Antibody substitutions against a Ground-like domain-containing protein

The target was a Ground-like domain-containing protein from Spirurina, possibly one domain of it: MRRPVVSATPASTTSTQTARKARGAVTISENKCNSIILEDLLTKNINETDPVASKRAIHKAAQEQVNDAVIDIICSDAGFTYIVSTSEYCEAQKEKVICFIYKKP

The starting antibody Fv, with heavy (H:) and light (L:) chains each numbered sequentially, was: VH: QVQLQQSGDDLVKPGASVKLSCKASGYTFTDYAIDWIKQRPGQGLEWIGRIFTRSESTYYNEIFKGKATLTVDISSSTAYIQLSSLSSEDSAVYFCARPTQTPYNFDYWGQGTSVTVSS VL: DIQMTQSPASLSASVGETVTITCRTSGDIFNNLAWYQQKQGKSPQLLVYNADNLADGVPSRFSGSGSVTQYTLKISSLQPEDFGNYYCQHTYNKPYTFGGGTKVEIK

All structures and binding effects described here were computed rather than measured.

Variant 1. The substitutions were H:Asp31→Gly, H:Pro99→Val and L:Asn93→Asp. The original aspartate had no lasting contact, the proline rested on target Ile36, and the asparagine lay against target Glu30. The variant ranked higher and became the working design. H:Gly31 and H:Val99 only grazed Ile36, while L:Asp93 formed a salt bridge with target Lys32. Pairing those opposite charges plausibly helped, though its effect was not isolated.

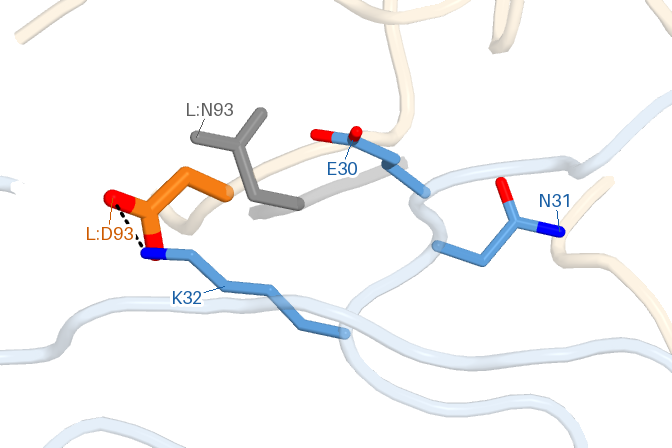
L:Asn93→Asp, with the old side chain gray, the new one orange, and target Glu30, Asn31 and Lys32 blue. Throughout, dashed lines are the polar contacts of just the one model drawn; the description keeps to bonds found in a majority of the models.

Variant 2. H:Arg50→Lys altered a salt-bridge partner of target Glu39, and L:Tyr96→Asn replaced a ring that brushed the same glutamate. H:Ser57→Arg changed a residue skimming target Asp40, Thr43 and Lys44. Predicted binding was far weaker. No reliable pose emerged, but the shorter lysine may have reached Glu39 poorly, or the new arginine may have been repelled by Lys44.

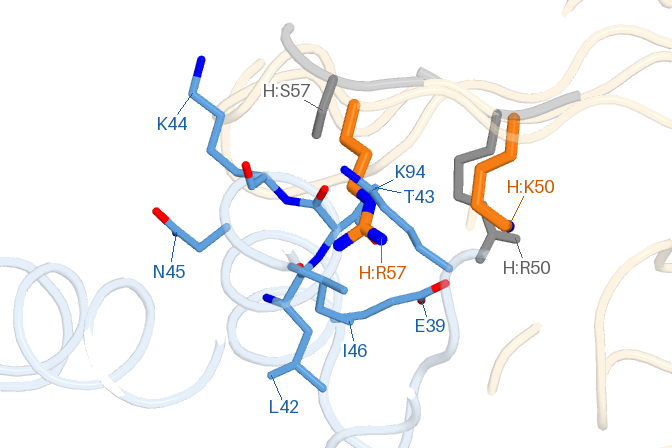
H:Ser57→Arg and H:Arg50→Lys, overlaid on the earlier pose near target Glu39, Thr43 and Lys44.

Variant 3. H:Phe52→Tyr came with L:Asp93→Glu and L:Tyr96→Phe. H:Phe52 had covered Ile36, Glu39, Asp40 and Thr43 on the target's helix, L:Asp93 had paired with target Lys32, and L:Tyr96 had grazed Glu39. Predicted affinity fell sharply, and the antibody could not be placed with confidence. All three changes were conservative, but a snugly seated ring such as H:Phe52 might have had no room for an added hydroxyl.

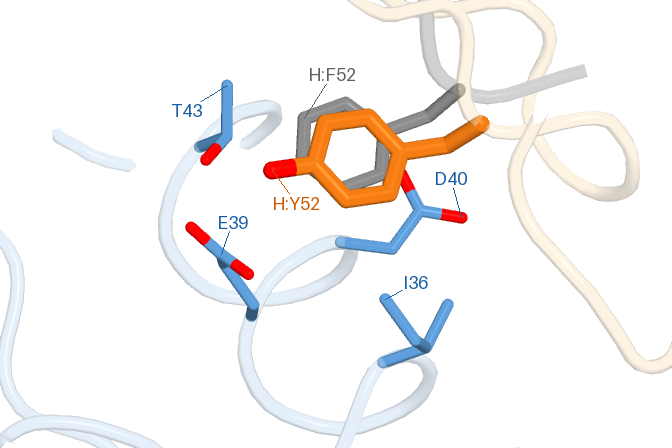
H:Phe52→Tyr beside target Ile36, Glu39, Asp40 and Thr43.

Variant 4. This variant combined H:Ser57→Ala, H:Val99→Ile and L:Phe30→Tyr. The serine had lightly touched target Asp40, Thr43 and Lys44, the valine had brushed target Ile36, and the phenylalanine had leaned on target Glu30. The set was expected to help and was carried forward. H:Ala57 settled against Thr43 and Lys44, while the other two positions kept their contacts. New hydrogen bonds joined the H:Ser55 backbone to Lys44, and H:Gln101 to the Ile36 backbone. Alanine's methyl group may have suited the nonpolar parts of threonine and lysine, letting the loop sit closer.

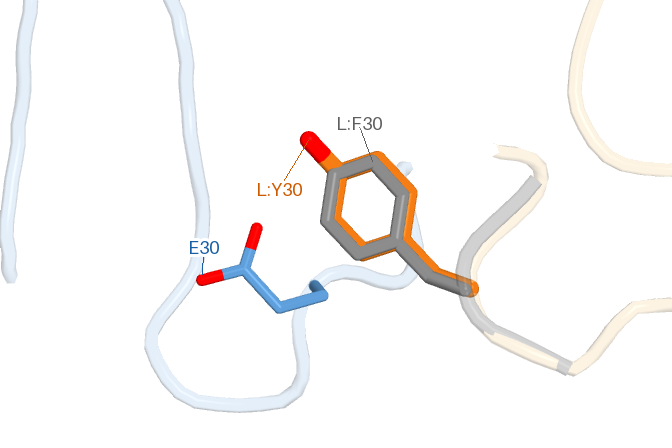
L:Phe30→Tyr beside target Glu30, with the old binder overlaid on the new pose.

Variant 5. The substitutions were H:Ser55→Glu, H:Tyr59→Val and H:Tyr104→Asn. H:Ser55 had hydrogen-bonded to target Asp40 and Lys44, and H:Tyr59 had skimmed target Thr43 and Gln93. H:Tyr104 had lain across target Asn34, Ile36 and Glu39, hydrogen-bonding to Glu39 and the Ser35 backbone. The variant ranked far lower and yielded no dependable pose. Placing a negative charge beside Asp40 and losing the broad ring of H:Tyr104 were both plausible causes.

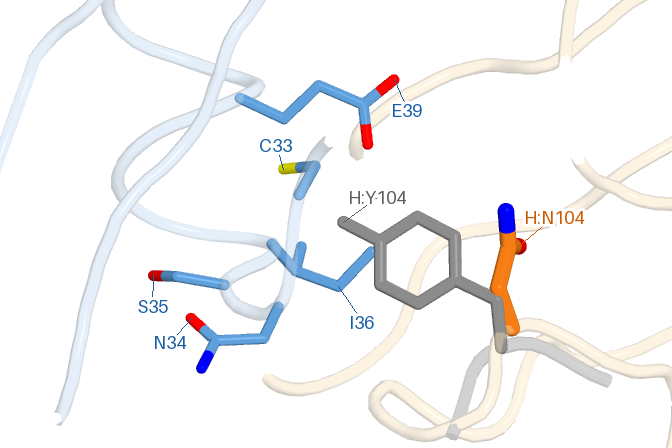
H:Tyr104→Asn, overlaid on the earlier pose near target Asn34, Ser35, Ile36 and Glu39.

Variant 6. H:Phe52→Arg, H:Ser55→Ile and H:Tyr104→Ser replaced both rings on target Ile36 and Glu39, along with the serine bonded to target Asp40. Together they were expected to hurt greatly. The binding geometry was uncertain, but isoleucine has no hydroxyl to offer Asp40, and probably neither arginine nor serine could reproduce the aromatic packing.

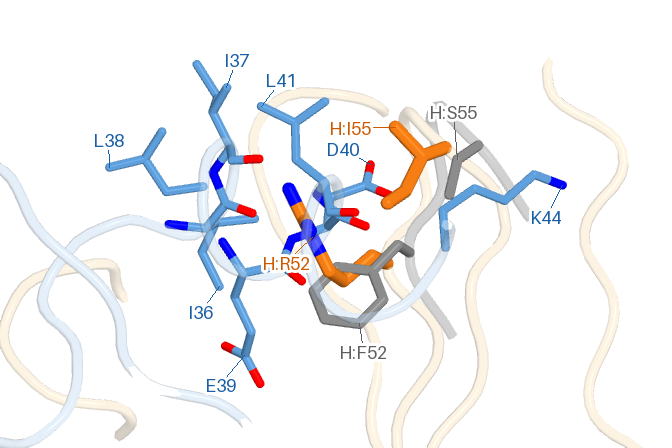
H:Phe52→Arg and H:Ser55→Ile, overlaid on the earlier pose near target Ile36, Glu39, Asp40 and Lys44.

Variant 7. H:Arg54→Tyr was joined by L:Tyr30→Gly and L:Tyr92→Gln. The arginine had made glancing contact with target Ile37, Asp40 and Gln65, and the two light-chain tyrosines had rested on target Glu30 and Lys32, respectively. Predicted binding was about unchanged, so the working design stayed. H:Tyr54 packed against Gln65, L:Gly30 just reached target Ser29, and L:Gln92 hydrogen-bonded to the Glu30 backbone. H:Tyr104 also picked up target Cys33 and Ser35. These gains may have offset the loss of two rings.

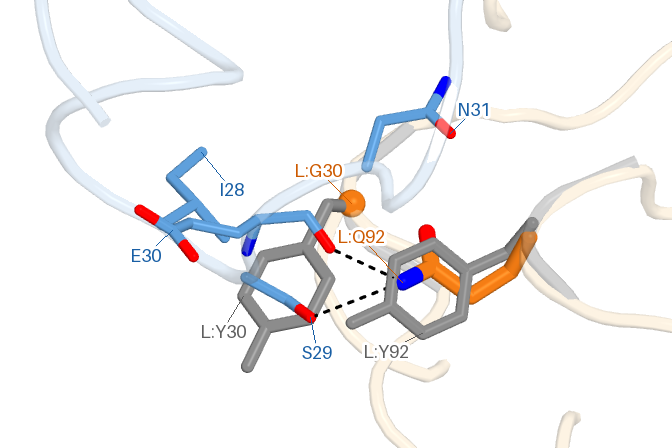
L:Tyr92→Gln and L:Tyr30→Gly near target Ser29 and Glu30, with the old binder overlaid on the new pose.

Variant 8. This variant carried H:Arg54→Val, H:Ser55→Tyr and L:Asn32→Lys. The arginine had only marginal contacts, the serine had bonded to target Asp40 and Lys44, and the asparagine had touched and hydrogen-bonded to target Asn31. A large fall in predicted affinity followed, with no trustworthy pose. Tyrosine may have been too bulky for the serine's place, and lysine may have broken the bond to Asn31.

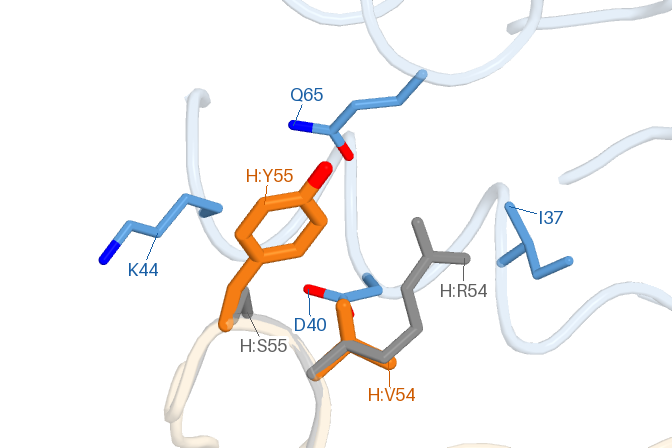
H:Ser55→Tyr and H:Arg54→Val, overlaid on the earlier pose near target Asp40, Lys44 and Gln65.

Variant 9. H:Phe52→Gly and H:Tyr104→Arg changed only the two aromatic residues that shared target Ile36 and Glu39. The pair ranked far lower, and the complex could not be modelled confidently. Although arginine could in principle pair with Glu39, any such attraction apparently did not make up for the missing rings.

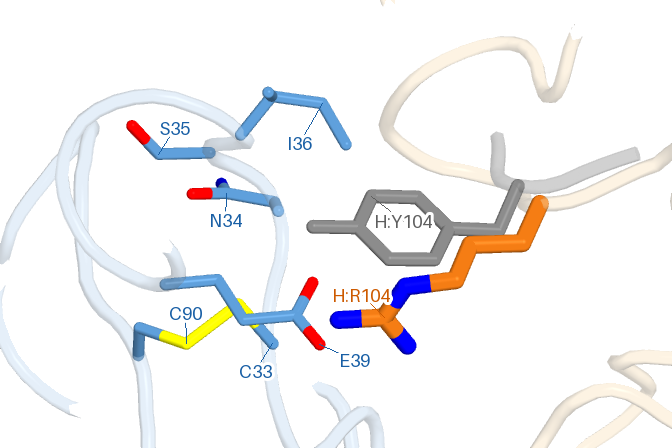
H:Tyr104→Arg, overlaid on the earlier pose near target Asn34, Ser35, Ile36 and Glu39.

Variant 10. H:Ser55→Arg and H:Tyr104→Phe each replaced a hydroxyl-bearing side chain. The serine's had bonded to target Asp40, and the tyrosine's to target Glu39 and the Ser35 backbone. Predicted binding was weaker. The antibody adopted a different pose, in which H:Arg55 formed a salt bridge with target Glu88 and touched target Asn34 and Ser87, while H:Phe104 had no persistent contact. This suggested that one or both hydroxyls helped hold the earlier orientation.

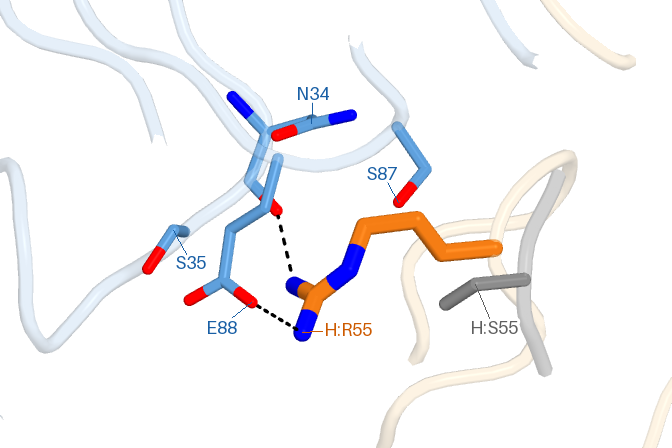
H:Ser55→Arg near target Asn34, Ser87 and Glu88, with the old binder overlaid on the new pose.

Variant 11. H:Arg54→Tyr returned, this time with H:Pro103→Thr. The arginine had grazed target Ile37, Asp40 and Gln65, and the proline had no consistent contact. Predicted affinity rose, making this the working design. H:Tyr54 again lay against Gln65, and H:Tyr104 again gained target Cys33 and Ser35. H:Gln101 now bonded to the backbone of target Ile36 through its own backbone. Tyrosine's flat ring may have offered a benefit that the light-chain changes masked in variant 7. H:Thr103 made no lasting contact, but could have contributed by relaxing its loop.

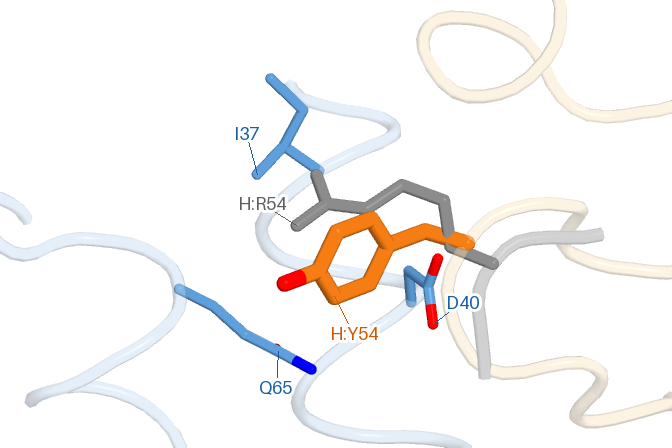
H:Arg54→Tyr beside target Ile37, Asp40 and Gln65.

Variant 12. H:Thr58→His changed a residue brushing target Thr43, and L:Lys94→Glu changed a salt-bridge partner of target Glu39. Predicted binding was much weaker. The pose shifted, with H:His58 still brushing Thr43 and L:Glu94 sitting close to the like-charged Glu39. Turning an attraction into a repulsion was the likeliest cause.

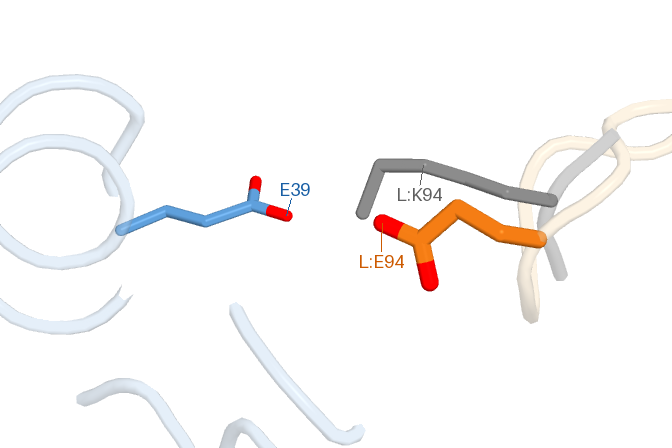
L:Lys94→Glu beside target Glu39.

Variant 13. The substitutions were H:Tyr54→Phe, H:Ala57→Thr and H:Tyr104→Asn. The first position had contacted target Gln65, the second target Thr43 and Lys44, and the third target Cys33 through Ile36 plus Glu39. This combination ranked lower. In a shifted pose, H:Phe54 and H:Thr57 kept their partners, but H:Asn104 merely grazed target Asn31, which pointed to the loss of H:Tyr104 as the main cost. New contacts from H:Thr103 to Cys33 and Ile36 may have partly compensated.

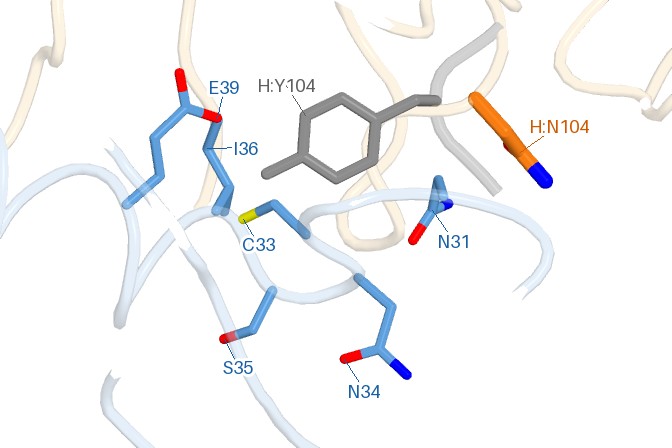
H:Tyr104→Asn beside target Asn31, Cys33 through Ile36, and Glu39.

Variant 14. H:Ala33→Leu came with H:Gln101→Thr and L:Asp93→Trp. The alanine had sat against target Ile36, the glutamine had shared a backbone hydrogen bond with it, and the aspartate had paired with target Lys32. Predicted affinity fell steeply, and no pose was convincing. Tryptophan could not keep the salt bridge, and leucine may have crowded Ile36.

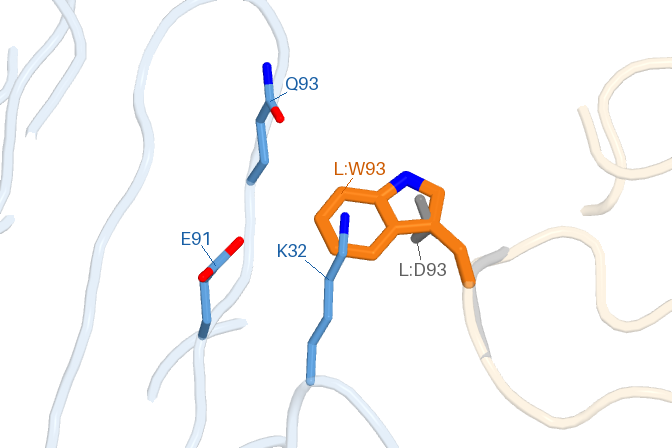
L:Asp93→Trp, overlaid on the earlier pose near target Lys32, Glu91 and Gln93.

Variant 15. This variant combined H:Ser55→Leu, H:Thr102→Val and L:Thr91→Pro. The serine had bonded to target Asp40 and Lys44, H:Thr102 had skimmed target Asn34, and L:Thr91 had no regular contact. The changes were expected to hurt severely, and the antibody's placement was uncertain. Losing the serine hydroxyl was one possible cause, and distortion of the light-chain loop by proline was another.

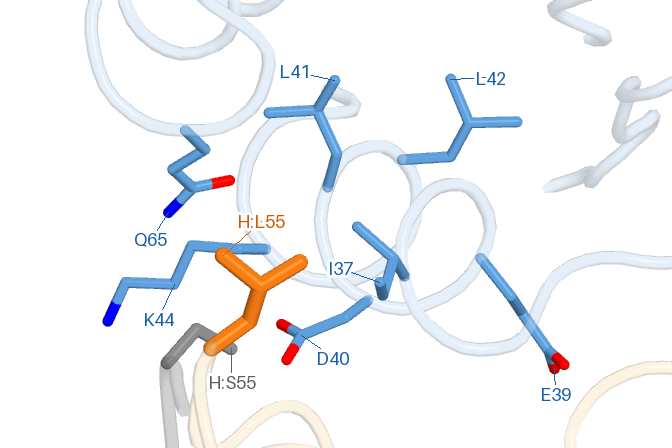
H:Ser55→Leu, overlaid on the earlier pose near target Asp40, Leu41 and Lys44.

The best design was variant 11, which ranked far higher than the start. It carried H:Asp31→Gly, H:Arg54→Tyr, H:Ser57→Ala, H:Pro99→Ile, H:Pro103→Thr, L:Phe30→Tyr and L:Asn93→Asp, and its interface was predicted with confidence.

Its sequence was: VH: QVQLQQSGDDLVKPGASVKLSCKASGYTFTGYAIDWIKQRPGQGLEWIGRIFTYSEATYYNEIFKGKATLTVDISSSTAYIQLSSLSSEDSAVYFCARITQTTYNFDYWGQGTSVTVSS VL: DIQMTQSPASLSASVGETVTITCRTSGDIYNNLAWYQQKQGKSPQLLVYNADNLADGVPSRFSGSGSVTQYTLKISSLQPEDFGNYYCQHTYDKPYTFGGGTKVEIK

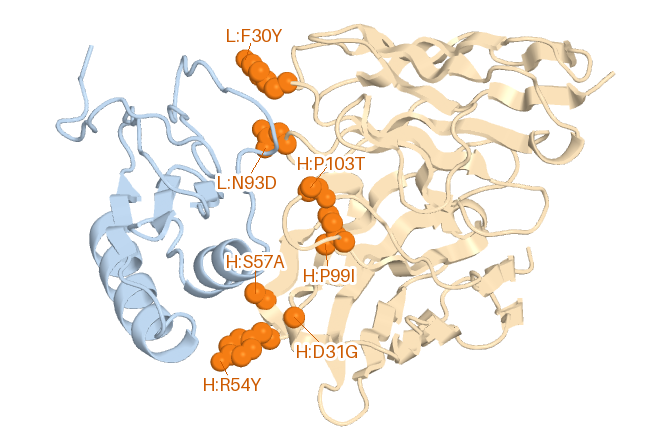
The final complex, with the target pale blue, the binder pale orange, and side chains that differ from the start as orange spheres.

The predictions favored aromatic rings on the target's helix, with H:Phe52 and H:Tyr104 covering Ile36 and Glu39 and the tyrosine also hydrogen-bonding to Glu39 and the nearby backbone. Nonpolar H:Ala33 and H:Ile99 completed the packing around Ile36. Farther along, they favored small side chains, with H:Ser55 offering a hydroxyl to target Asp40 and H:Ala57 fitting against target Thr43 and Lys44, while the H:Tyr54 ring met target Gln65. They also favored complementary charges: positive H:Arg50 and L:Lys94 at Glu39, and negative L:Asp93 at target Lys32.

The predictions argued against replacing H:Phe52 or H:Tyr104, even with similar rings, against enlarging H:Ser55, and against putting an acidic side chain beside target Glu39. Because every variant changed several residues at once, these preferences were inferred from recurring patterns and modelled contacts.